# Tuning a minibinder against a DUF3253 domain-containing protein

The starting design is a 93-residue minibinder that rests its second and fourth helices against a DUF3253 domain-containing protein from Cyclobacteriaceae. Nothing here is measured in a lab: every structure is predicted, and every effect is judged from the computed interface.

Target sequence: MENHSILETAILEMGRIKGENSFLPSEVAQWIYPQDWRYFMPELLDAMMALYKKGKIMITLNGDPIDPKGKIEGLIRITLIEQTK

Starting binder sequence: SNLDAVEKLAKVIDKLAAKAEKLAKSGDAEKIRLLKLVKLAKGLINKVKDYVKENPELFESDDKNETVKATKETVESLAKQAKALEAEIKAAQ

Predicted structure:
């Protein structure tokens, strides 16, 4: 019943595979669709922000925690937040 | 098993993709959006299937570790999403 979009599910699955390691948003899209991955990037970034607001992932921008109301310009890395229970 | 479940899901999504392709030929924006969503689901389902197939020793142990449990939850989530997409495609026909 935890209702995640397809791209939210993809981000979470890559996070599970990566464990404690961070990854780029583009790695998720490239993993699913290597040849057309740029086409899906707007939706992927929206899914990333949705997971962040749900408390499921940590996001850094150029090494610093993001400002959820700021512009997303620069090097973004995603890390899965370990869930208790 | 996780392999059986994800292989069945892959067959379902392939059929939905064929239907969504036909619908999107009309050029209608909602049908094109449905095709995009089905393509995303197909891509992810295939990657999960590949992961399970590439790690038979892990998944042959059947639900004894966190990875197998997490993968089962992912497959169940994708099955629910595929069912929702099927309903949208039927409504768009």
């Amino acid at each position: 019943m935890e209702n995640h979009s397809i791209l939210e599910t993809a981000i979470l699955e890559m996070g599970r595979i990566k464990g404690e390691n961070s990854f780029l948003p583009s790695e998720v899209a490239q993993w699913i669709y290597p040849q057309d991955w740029r086409y899906f990037m707007p939706e992927l970034l929206d899914a990333m922000m949705a997971l962040y607001k749900k408390g499921k992932i940590m996001i850094t921008l150029n090494g610093d925690p993001i400002d959820p109301k700021g512009k997303i310009e620069g090097l973004i890395r995603i890390t899965l937040i370990e869930q208790t229970k | 098993s996780n392999l059986d479940a994800v292989e069945k899901l892959a067959k379902v999504i392939d059929k939905l993709a064929a239907k969504a392709e036909k619908l999107a030929k009309s050029g209608d924006a909602e049908k094109i959006r449905l095709l995009k969503l089905v393509k995303l689901a197909k891509g992810l389902i295939n990657k999960v299937k590949d992961y399970v197939k590439e790690n038979p020793e892990l998944f042959e142990s059947d639900d004894k570790n966190e990875t197998v449990k997490a993968t089962k939850e992912t497959v169940e989530s994708l099955a629910k999403q595929a069912k929702a997409l099927e309903a949208e495609i039927k409504a768009a026909q």

On binder helix 2, K36 lies against target Y39, F40 and E43, while K39 meets target Y33. Binder L40 and L44 cover a largely hydrophobic patch formed by target L7, T9, A10, W31 and F40. Further along, binder K47 reaches target W31 and I32, and binder V48 meets target E13. Helix 4 makes more polar contacts, including hydrogen bonds from T71 to target R16, from T74 to target E13, and from Q81 to the backbone of target H4 and I6.

Each variant is made from the parent sequence, meaning the best design so far, and compared with it. Edited positions always belong to the binder.

## 1. Positions 37, 47 and 51

Binder L37 grazes target I6, K47 hydrogen-bonds to the backbone of target W31, and Y51 brushes target E13 and R16. Should I prioritize a variant with L to G at position 37, K to L at position 47 and Y to F at position 51?

No, predicted binding falls sharply, and the parent sequence stays. The variant has no reliable placement on the target. Glycine may loosen helix 2, and leucine cannot donate lysine's hydrogen bond, but these effects cannot be separated.

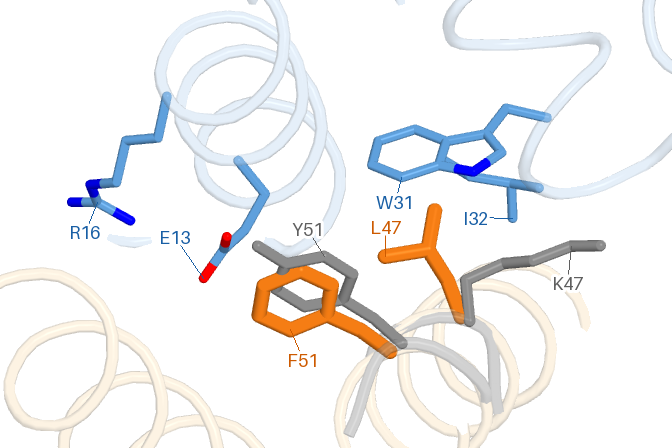
K to L at position 47 and Y to F at position 51, with old side chains gray, new ones orange, and target E13, R16, W31 and I32 blue. Dashes in these pictures mark polar contacts in a single prediction; the text follows the consensus of the predictions, so the two can differ.

## 2. Positions 39, 51 and 67

Binder K39 contacts target Y33, while Y51 and T67 both skim target R16. Might a variant with K to G at position 39, Y to R at position 51 and T to V at position 67 bind more poorly?

Yes, poorer binding is expected, so the edits are dropped. The modelled complex is too uncertain to show new contacts. Repulsion between the new arginine and target R16 is one possible cause.

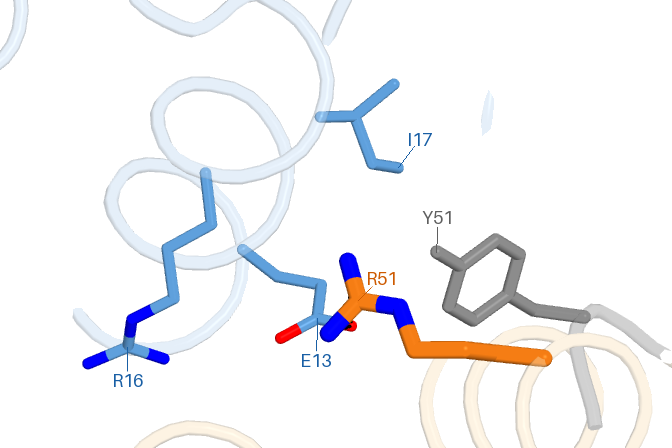
Y to R at position 51, with target E13, R16 and I17.

## 3. Position 36

Binder K36 rests on target Y39 and F40, hydrogen-bonds to that tyrosine's backbone and forms a salt bridge with target E43. Does K to L at position 36 favour binding or disfavour it?

It strongly disfavours predicted binding and is not kept. No convincing complex emerges. Since this edit stands alone, the loss belongs to it: leucine offers hydrocarbon for the aromatic rings, but probably cannot replace lysine's reach and charged tip.

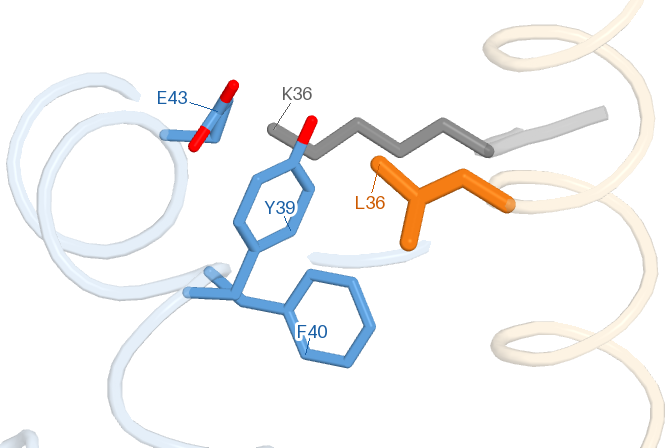
K to L at position 36, with target Y39, F40 and E43.

## 4. Positions 40, 48 and 77

Binder L40 sits against target L7 and F40, V48 meets target E13, and S77 just reaches target T9. Will L to A at position 40, V to T at position 48 and S to M at position 77 let the binder engage more strongly?

No, it is predicted to engage about as strongly, and the parent sequence stands. Binder A40 now contacts target I6 and Y33, T48 has no lasting contact, and M77 lies against target H4 and T9. Hydrogen bonds from binder K39 and K47 disappear, as does that from Q81 to target I6. The gains may roughly offset the losses.

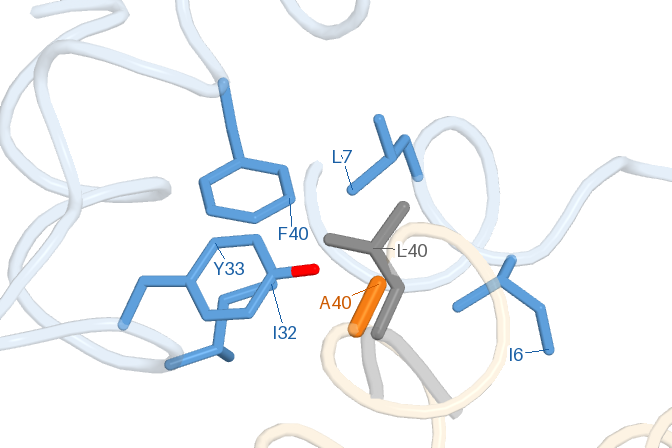
L to A at position 40, with target I6, L7, I32, Y33 and F40.

## 5. Positions 33, 39 and 66

Binder R33 and E66 have no regular target contact, whereas K39 leans on target Y33 and bonds to it through the binder's backbone. Should I prioritize R to K at position 33, K to G at position 39 and E to P at position 66?

Yes, predicted binding rises greatly, and this becomes the parent sequence. The new residues themselves touch little or nothing. However, binder K36 switches its salt bridge from target E43 to D36, and binder L40 gains target I32 and Y33, although some contact with target W31 is lost. Removing the side chain at position 39 may let helix 2 settle differently. That edit also appears in the poorer second variant, so it cannot simply take the credit.

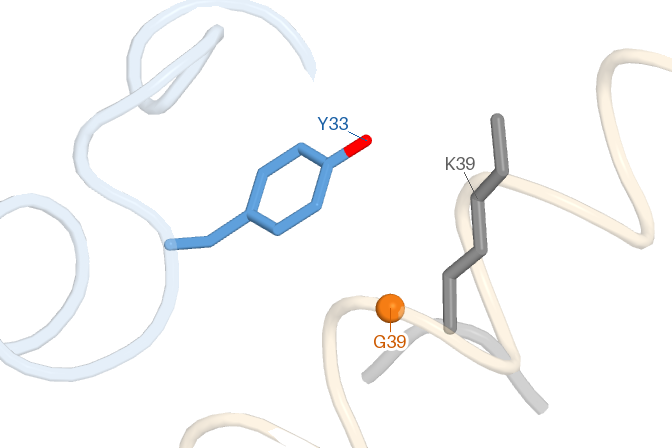
K to G at position 39, with target Y33.

## 6. Positions 36, 41 and 43

Binder K36 now pairs with target D36, A41 grazes target I6, and G43 grazes target I32. Might K to E at position 36, A to N at position 41 and G to A at position 43 be expected to weaken binding?

Yes, much poorer binding is expected, and the variant is set aside. It finds no dependable orientation. Glutamate plausibly turns the attraction to target D36 into repulsion, and the other edits may add crowding.

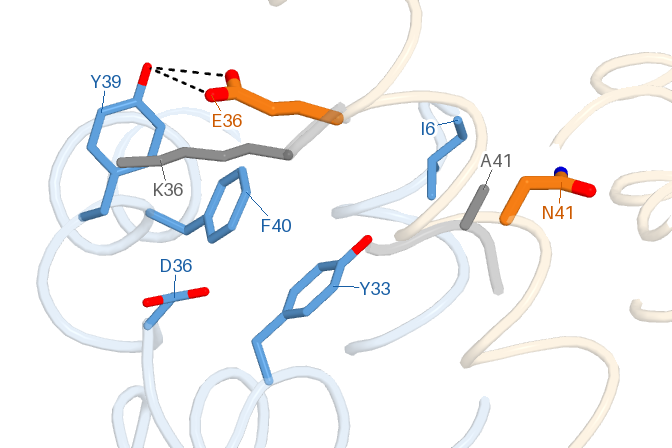
K to E at position 36 and A to N at position 41, with target I6, D36, Y39 and F40.

## 7. Positions 33, 40 and 43

Binder L40 nestles among target I6, L7, I32, Y33 and F40, while K33 brushes target Y39 and G43 brushes target I32. Do K to T at position 33, L to Y at position 40 and G to L at position 43 favour binding or disfavour it?

They heavily disfavour it in the prediction, leaving the parent sequence unchanged. The binder cannot be placed with confidence. Larger side chains at positions 40 and 43 may hold helix 2 away from target I32.

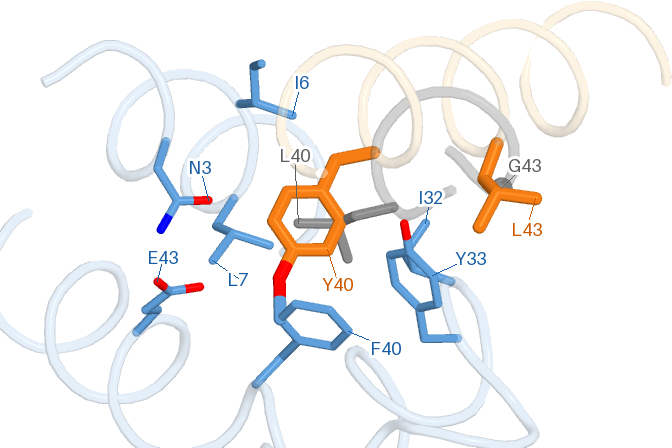
L to Y at position 40 and G to L at position 43, with target I6, L7, I32, Y33 and F40.

## 8. Positions 37, 70 and 81

Binder L37 skims target I6 and F40, A70 rests on target R16, and Q81 bonds to the backbone of target H4 and I6. Will L to T at position 37, A to G at position 70 and Q to H at position 81 let the binder engage more strongly?

Yes, stronger engagement is predicted, and all three edits are carried forward. The backbone of binder G70 hydrogen-bonds to target R16, and T71 gains a hydrogen bond to target E13. Binder H81 keeps the bond to target H4 and lies against target S5 and I6. Losing a methyl group at position 70 may let helix 4 fit more closely, though this variant isolates no single edit.

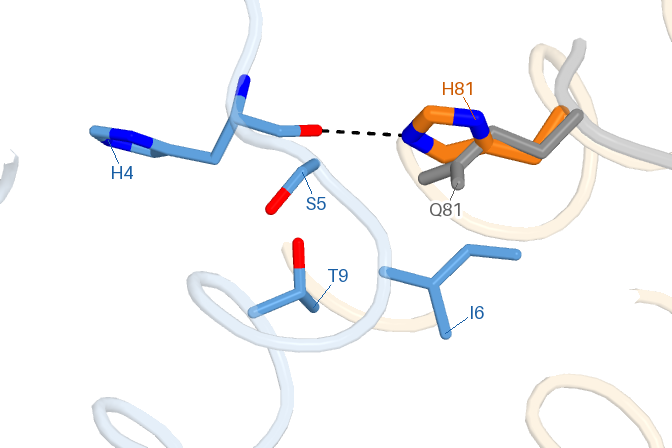
Q to H at position 81, with target H4, S5, I6 and T9.

## 9. Positions 40, 41 and 85

Binder L40 contacts target L7, I32, Y33 and F40, A41 grazes target I6, and L85 has no stable contact. Should I prioritize L to V at position 40, A to R at position 41 and L to I at position 85?

No, computed binding falls steeply, so the parent sequence stays. The binder shifts, with V40 touching only target I6 and F40, and R41 pressing on target I6. The salt bridge to target D36 and binder G70's bond to target R16 both vanish. Since an earlier variant tolerates alanine at position 40, the bulky arginine may matter more than the smaller valine.

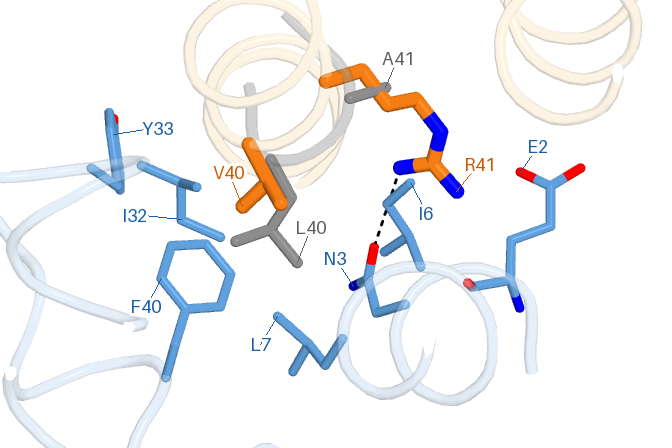
L to V at position 40 and A to R at position 41, with target I6, L7, I32, Y33 and F40.

## 10. Positions 41, 71 and 74

Binder T71 and T74 both hydrogen-bond to target E13, with T74 also bonding to target R16, and A41 lies just beside target I6. Might a variant with A to Y at position 41, T to K at position 71 and T to D at position 74 bind more poorly?

Yes, far poorer binding is expected, and it is discarded. Binder K71 forms a salt bridge with target E13 but approaches positive target R16, while D74 sits near negative target E13. Binder Y41 meets target I6, the binder moves, and its L40 and L44 lose some packing. Neutral hydroxyls probably suit these adjacent opposite charges better than charged side chains do.

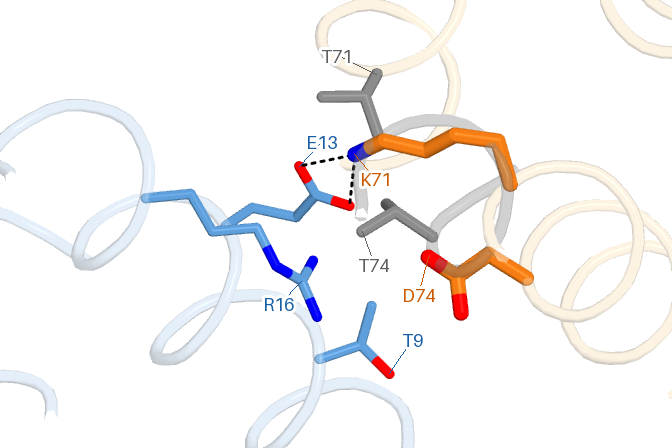
T to K at position 71 and T to D at position 74, with target T9, E13 and R16.

## 11. Positions 41, 43 and 44

Binder L44 fits among target T9, A10, W31 and I32, while A41 lightly touches target I6 and G43 target I32. Do A to S at position 41, G to A at position 43 and L to W at position 44 favour binding or disfavour it?

They greatly disfavour modelled binding, and none is retained. No trustworthy arrangement appears. Tryptophan may be too large for the space leucine fills, and alanine at position 43 could tighten it further.

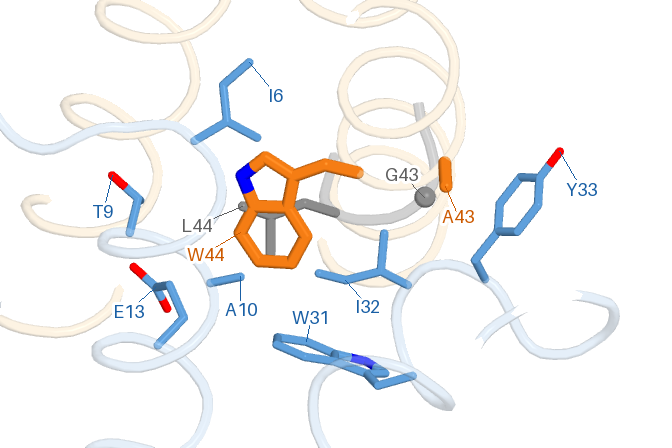
L to W at position 44 and G to A at position 43, with target T9, A10, W31 and I32.

## 12. Positions 44, 47 and 51

Binder L44 and K47 both lean on target W31, and Y51 now rests on target I17. Will L to R at position 44, K to R at position 47 and Y to M at position 51 let the binder engage more strongly?

No, it is predicted to engage far less strongly, and the parent sequence holds. Its position on the target is unresolved. A likely cost is burying arginine's charge in the mostly nonpolar site around position 44.

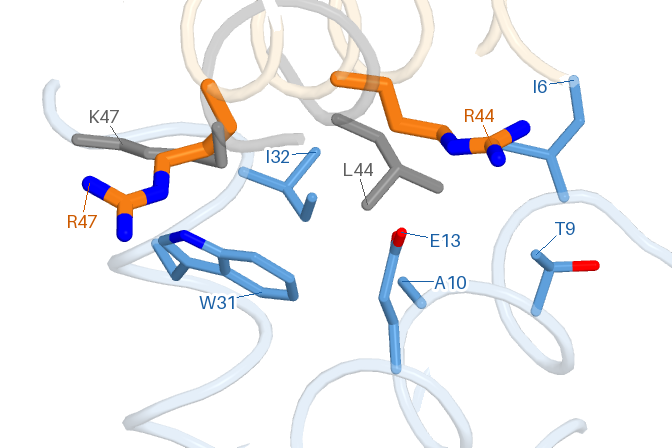
L to R at position 44 and K to R at position 47, with target T9, A10, E13, W31 and I32.

## 13. Position 81

Binder H81 bonds to the backbone of target H4 and contacts target S5 and I6. Should I prioritize H to Q at position 81, which restores the starting residue?

No, predicted binding falls, so histidine stays. Glutamine keeps the bond to target H4 and the contact with target I6, but loses target S5. Farther away, binder K36 loses its salt bridge and L40 loses target I32 and Y33. This single edit shows that histidine contributes, perhaps because its ring steadies the whole binder's seating.

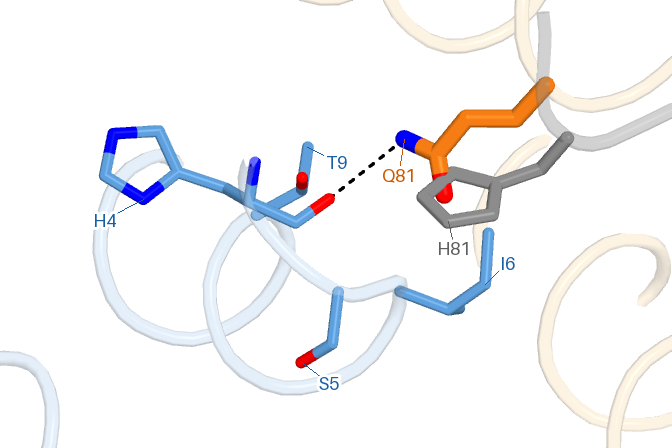
H to Q at position 81, with target H4, S5, I6 and T9.

## 14. Positions 40, 44 and 51

Binder L40 and L44 cover the hydrophobic patch around target I32, and Y51 contacts target I17. Might L to M at position 40, L to K at position 44 and Y to G at position 51 be expected to weaken binding?

Yes, a large loss is expected, and the edits are left behind. No well-defined complex forms in the model. Lysine would bring charge into the patch and glycine would remove the ring beside target I17, so either could contribute.

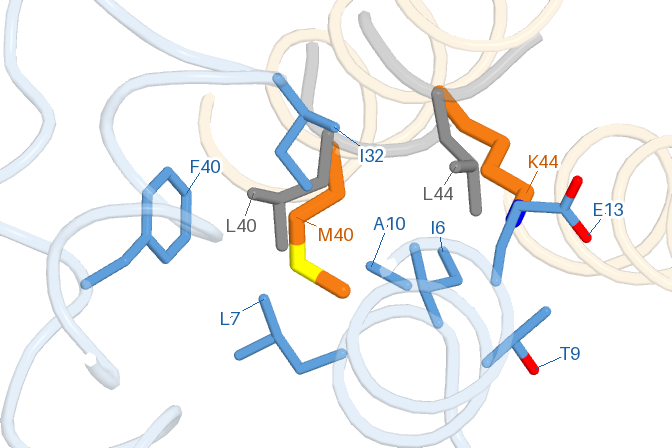
L to K at position 44 and L to M at position 40, overlaid on the parent's pose, with target L7, T9, A10, I32 and F40.

## 15. Positions 36, 41 and 70

Binder K36 pairs with target D36, A41 brushes target I6, and the G70 backbone bonds to target R16. Do K to Y at position 36, A to S at position 41 and G to I at position 70 favour binding or disfavour it?

They strongly disfavour computed binding, so the parent sequence remains. Binder Y36 lies against target Y33, Y39 and F40, S41 still only brushes target I6, and I70 rests on target R16. Binder T71 swaps its hydrogen bond from target E13 to R16. The added packing apparently cannot repay the lost salt bridge and rearranged hydrogen bonds.

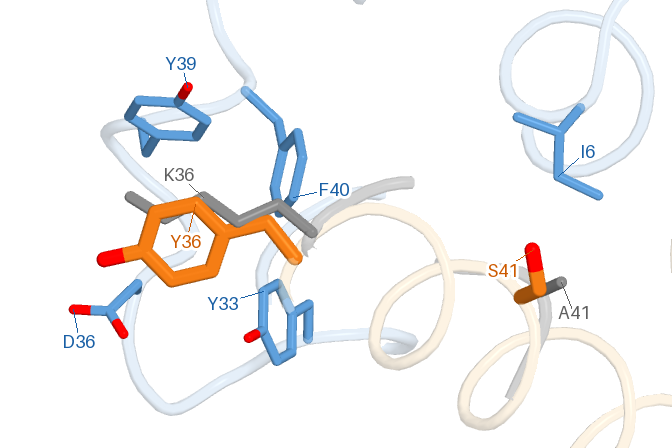
K to Y at position 36 and A to S at position 41, with target I6, Y33, D36, Y39 and F40.

## 16. Positions 40, 44 and 47

Binder L40 and L44 share target I32, while binder L44 and K47 share target W31. Will L to R at position 40, L to A at position 44 and K to R at position 47 let the binder engage more strongly?

No, much weaker engagement is predicted, and the variant is dropped. It has no credible docking position. Adding charge at one leucine site while shrinking the other probably undoes the hydrophobic centre of the interface.

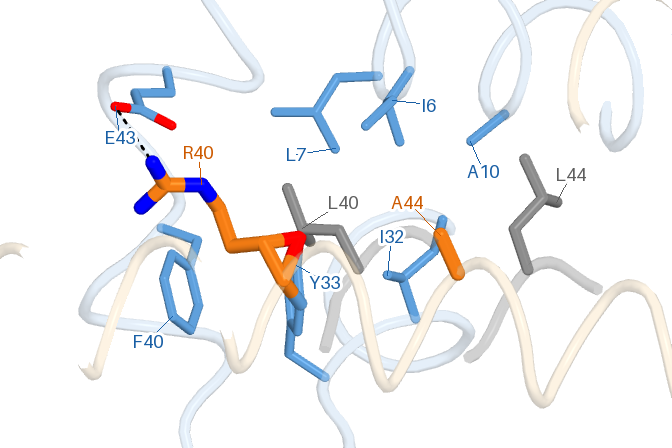
L to R at position 40 and L to A at position 44, with target L7, A10, I32, Y33 and F40.

## 17. Position 35

Binder L35, on helix 2, makes no consistent contact with the target. Should I prioritize L to H at position 35 when choosing which binders to make?

Yes, predicted binding rises, and this becomes the parent sequence. Histidine makes no consistent contact either, although neighbouring binder K36 gains packing against target Y33. The effect may be indirect, and the contacts do not clearly explain it.

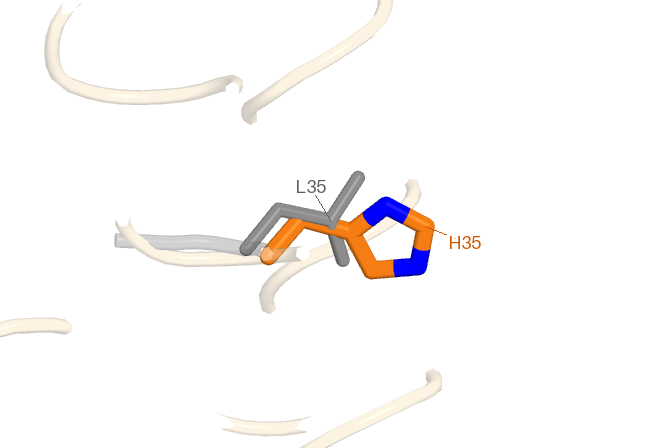
L to H at position 35, with no target residue near enough to draw.

## What this target wants from a binder

Variant 17 is the best design overall, with a confidently modelled interface and far better predicted binding than the start. It combines the edits of variants 5, 8 and 17, giving binder K33, H35, T37, G39, P66, G70 and H81.

Final binder sequence: SNLDAVEKLAKVIDKLAAKAEKLAKSGDAEKIKLHKTVGLAKGLINKVKDYVKENPELFESDDKNPTVKGTKETVESLAKHAKALEAEIKAAQ

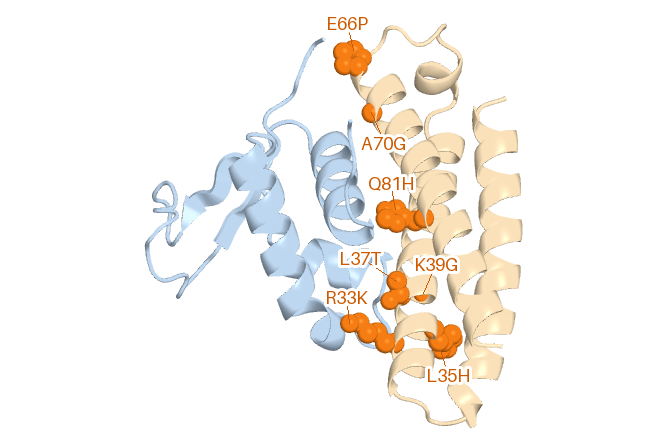
The whole final complex, with the target pale blue, the binder pale orange and side chains that differ from the start as orange spheres.

On helix 2, the predictions favour lysine at position 36, whose long chain lies against target Y33, Y39 and F40 while its tip pairs with target D36. They favour leucines at positions 40 and 44 over the patch formed by target L7, A10, W31, I32, Y33 and F40, although one combination tolerates alanine at position 40. Binder K47, V48 and Y51 extend the packing to target W31, E13 and I17, respectively.

On helix 4, they favour small, neutral hydrogen-bonding partners: binder G70, T71 and T74 for target E13 and R16, and binder S77 for target T9. Single edits support histidine at position 81, against the target's N-terminal residues, and at position 35 on helix 2, outside the contact surface.

The predictions argue against replacing binder K36, putting charged or aromatic residues at positions 40 and 44, adding charge at positions 71 and 74, and enlarging binder A41 or G43. Only the first of these warnings rests on an isolated edit, and the others are inferred from edits made together.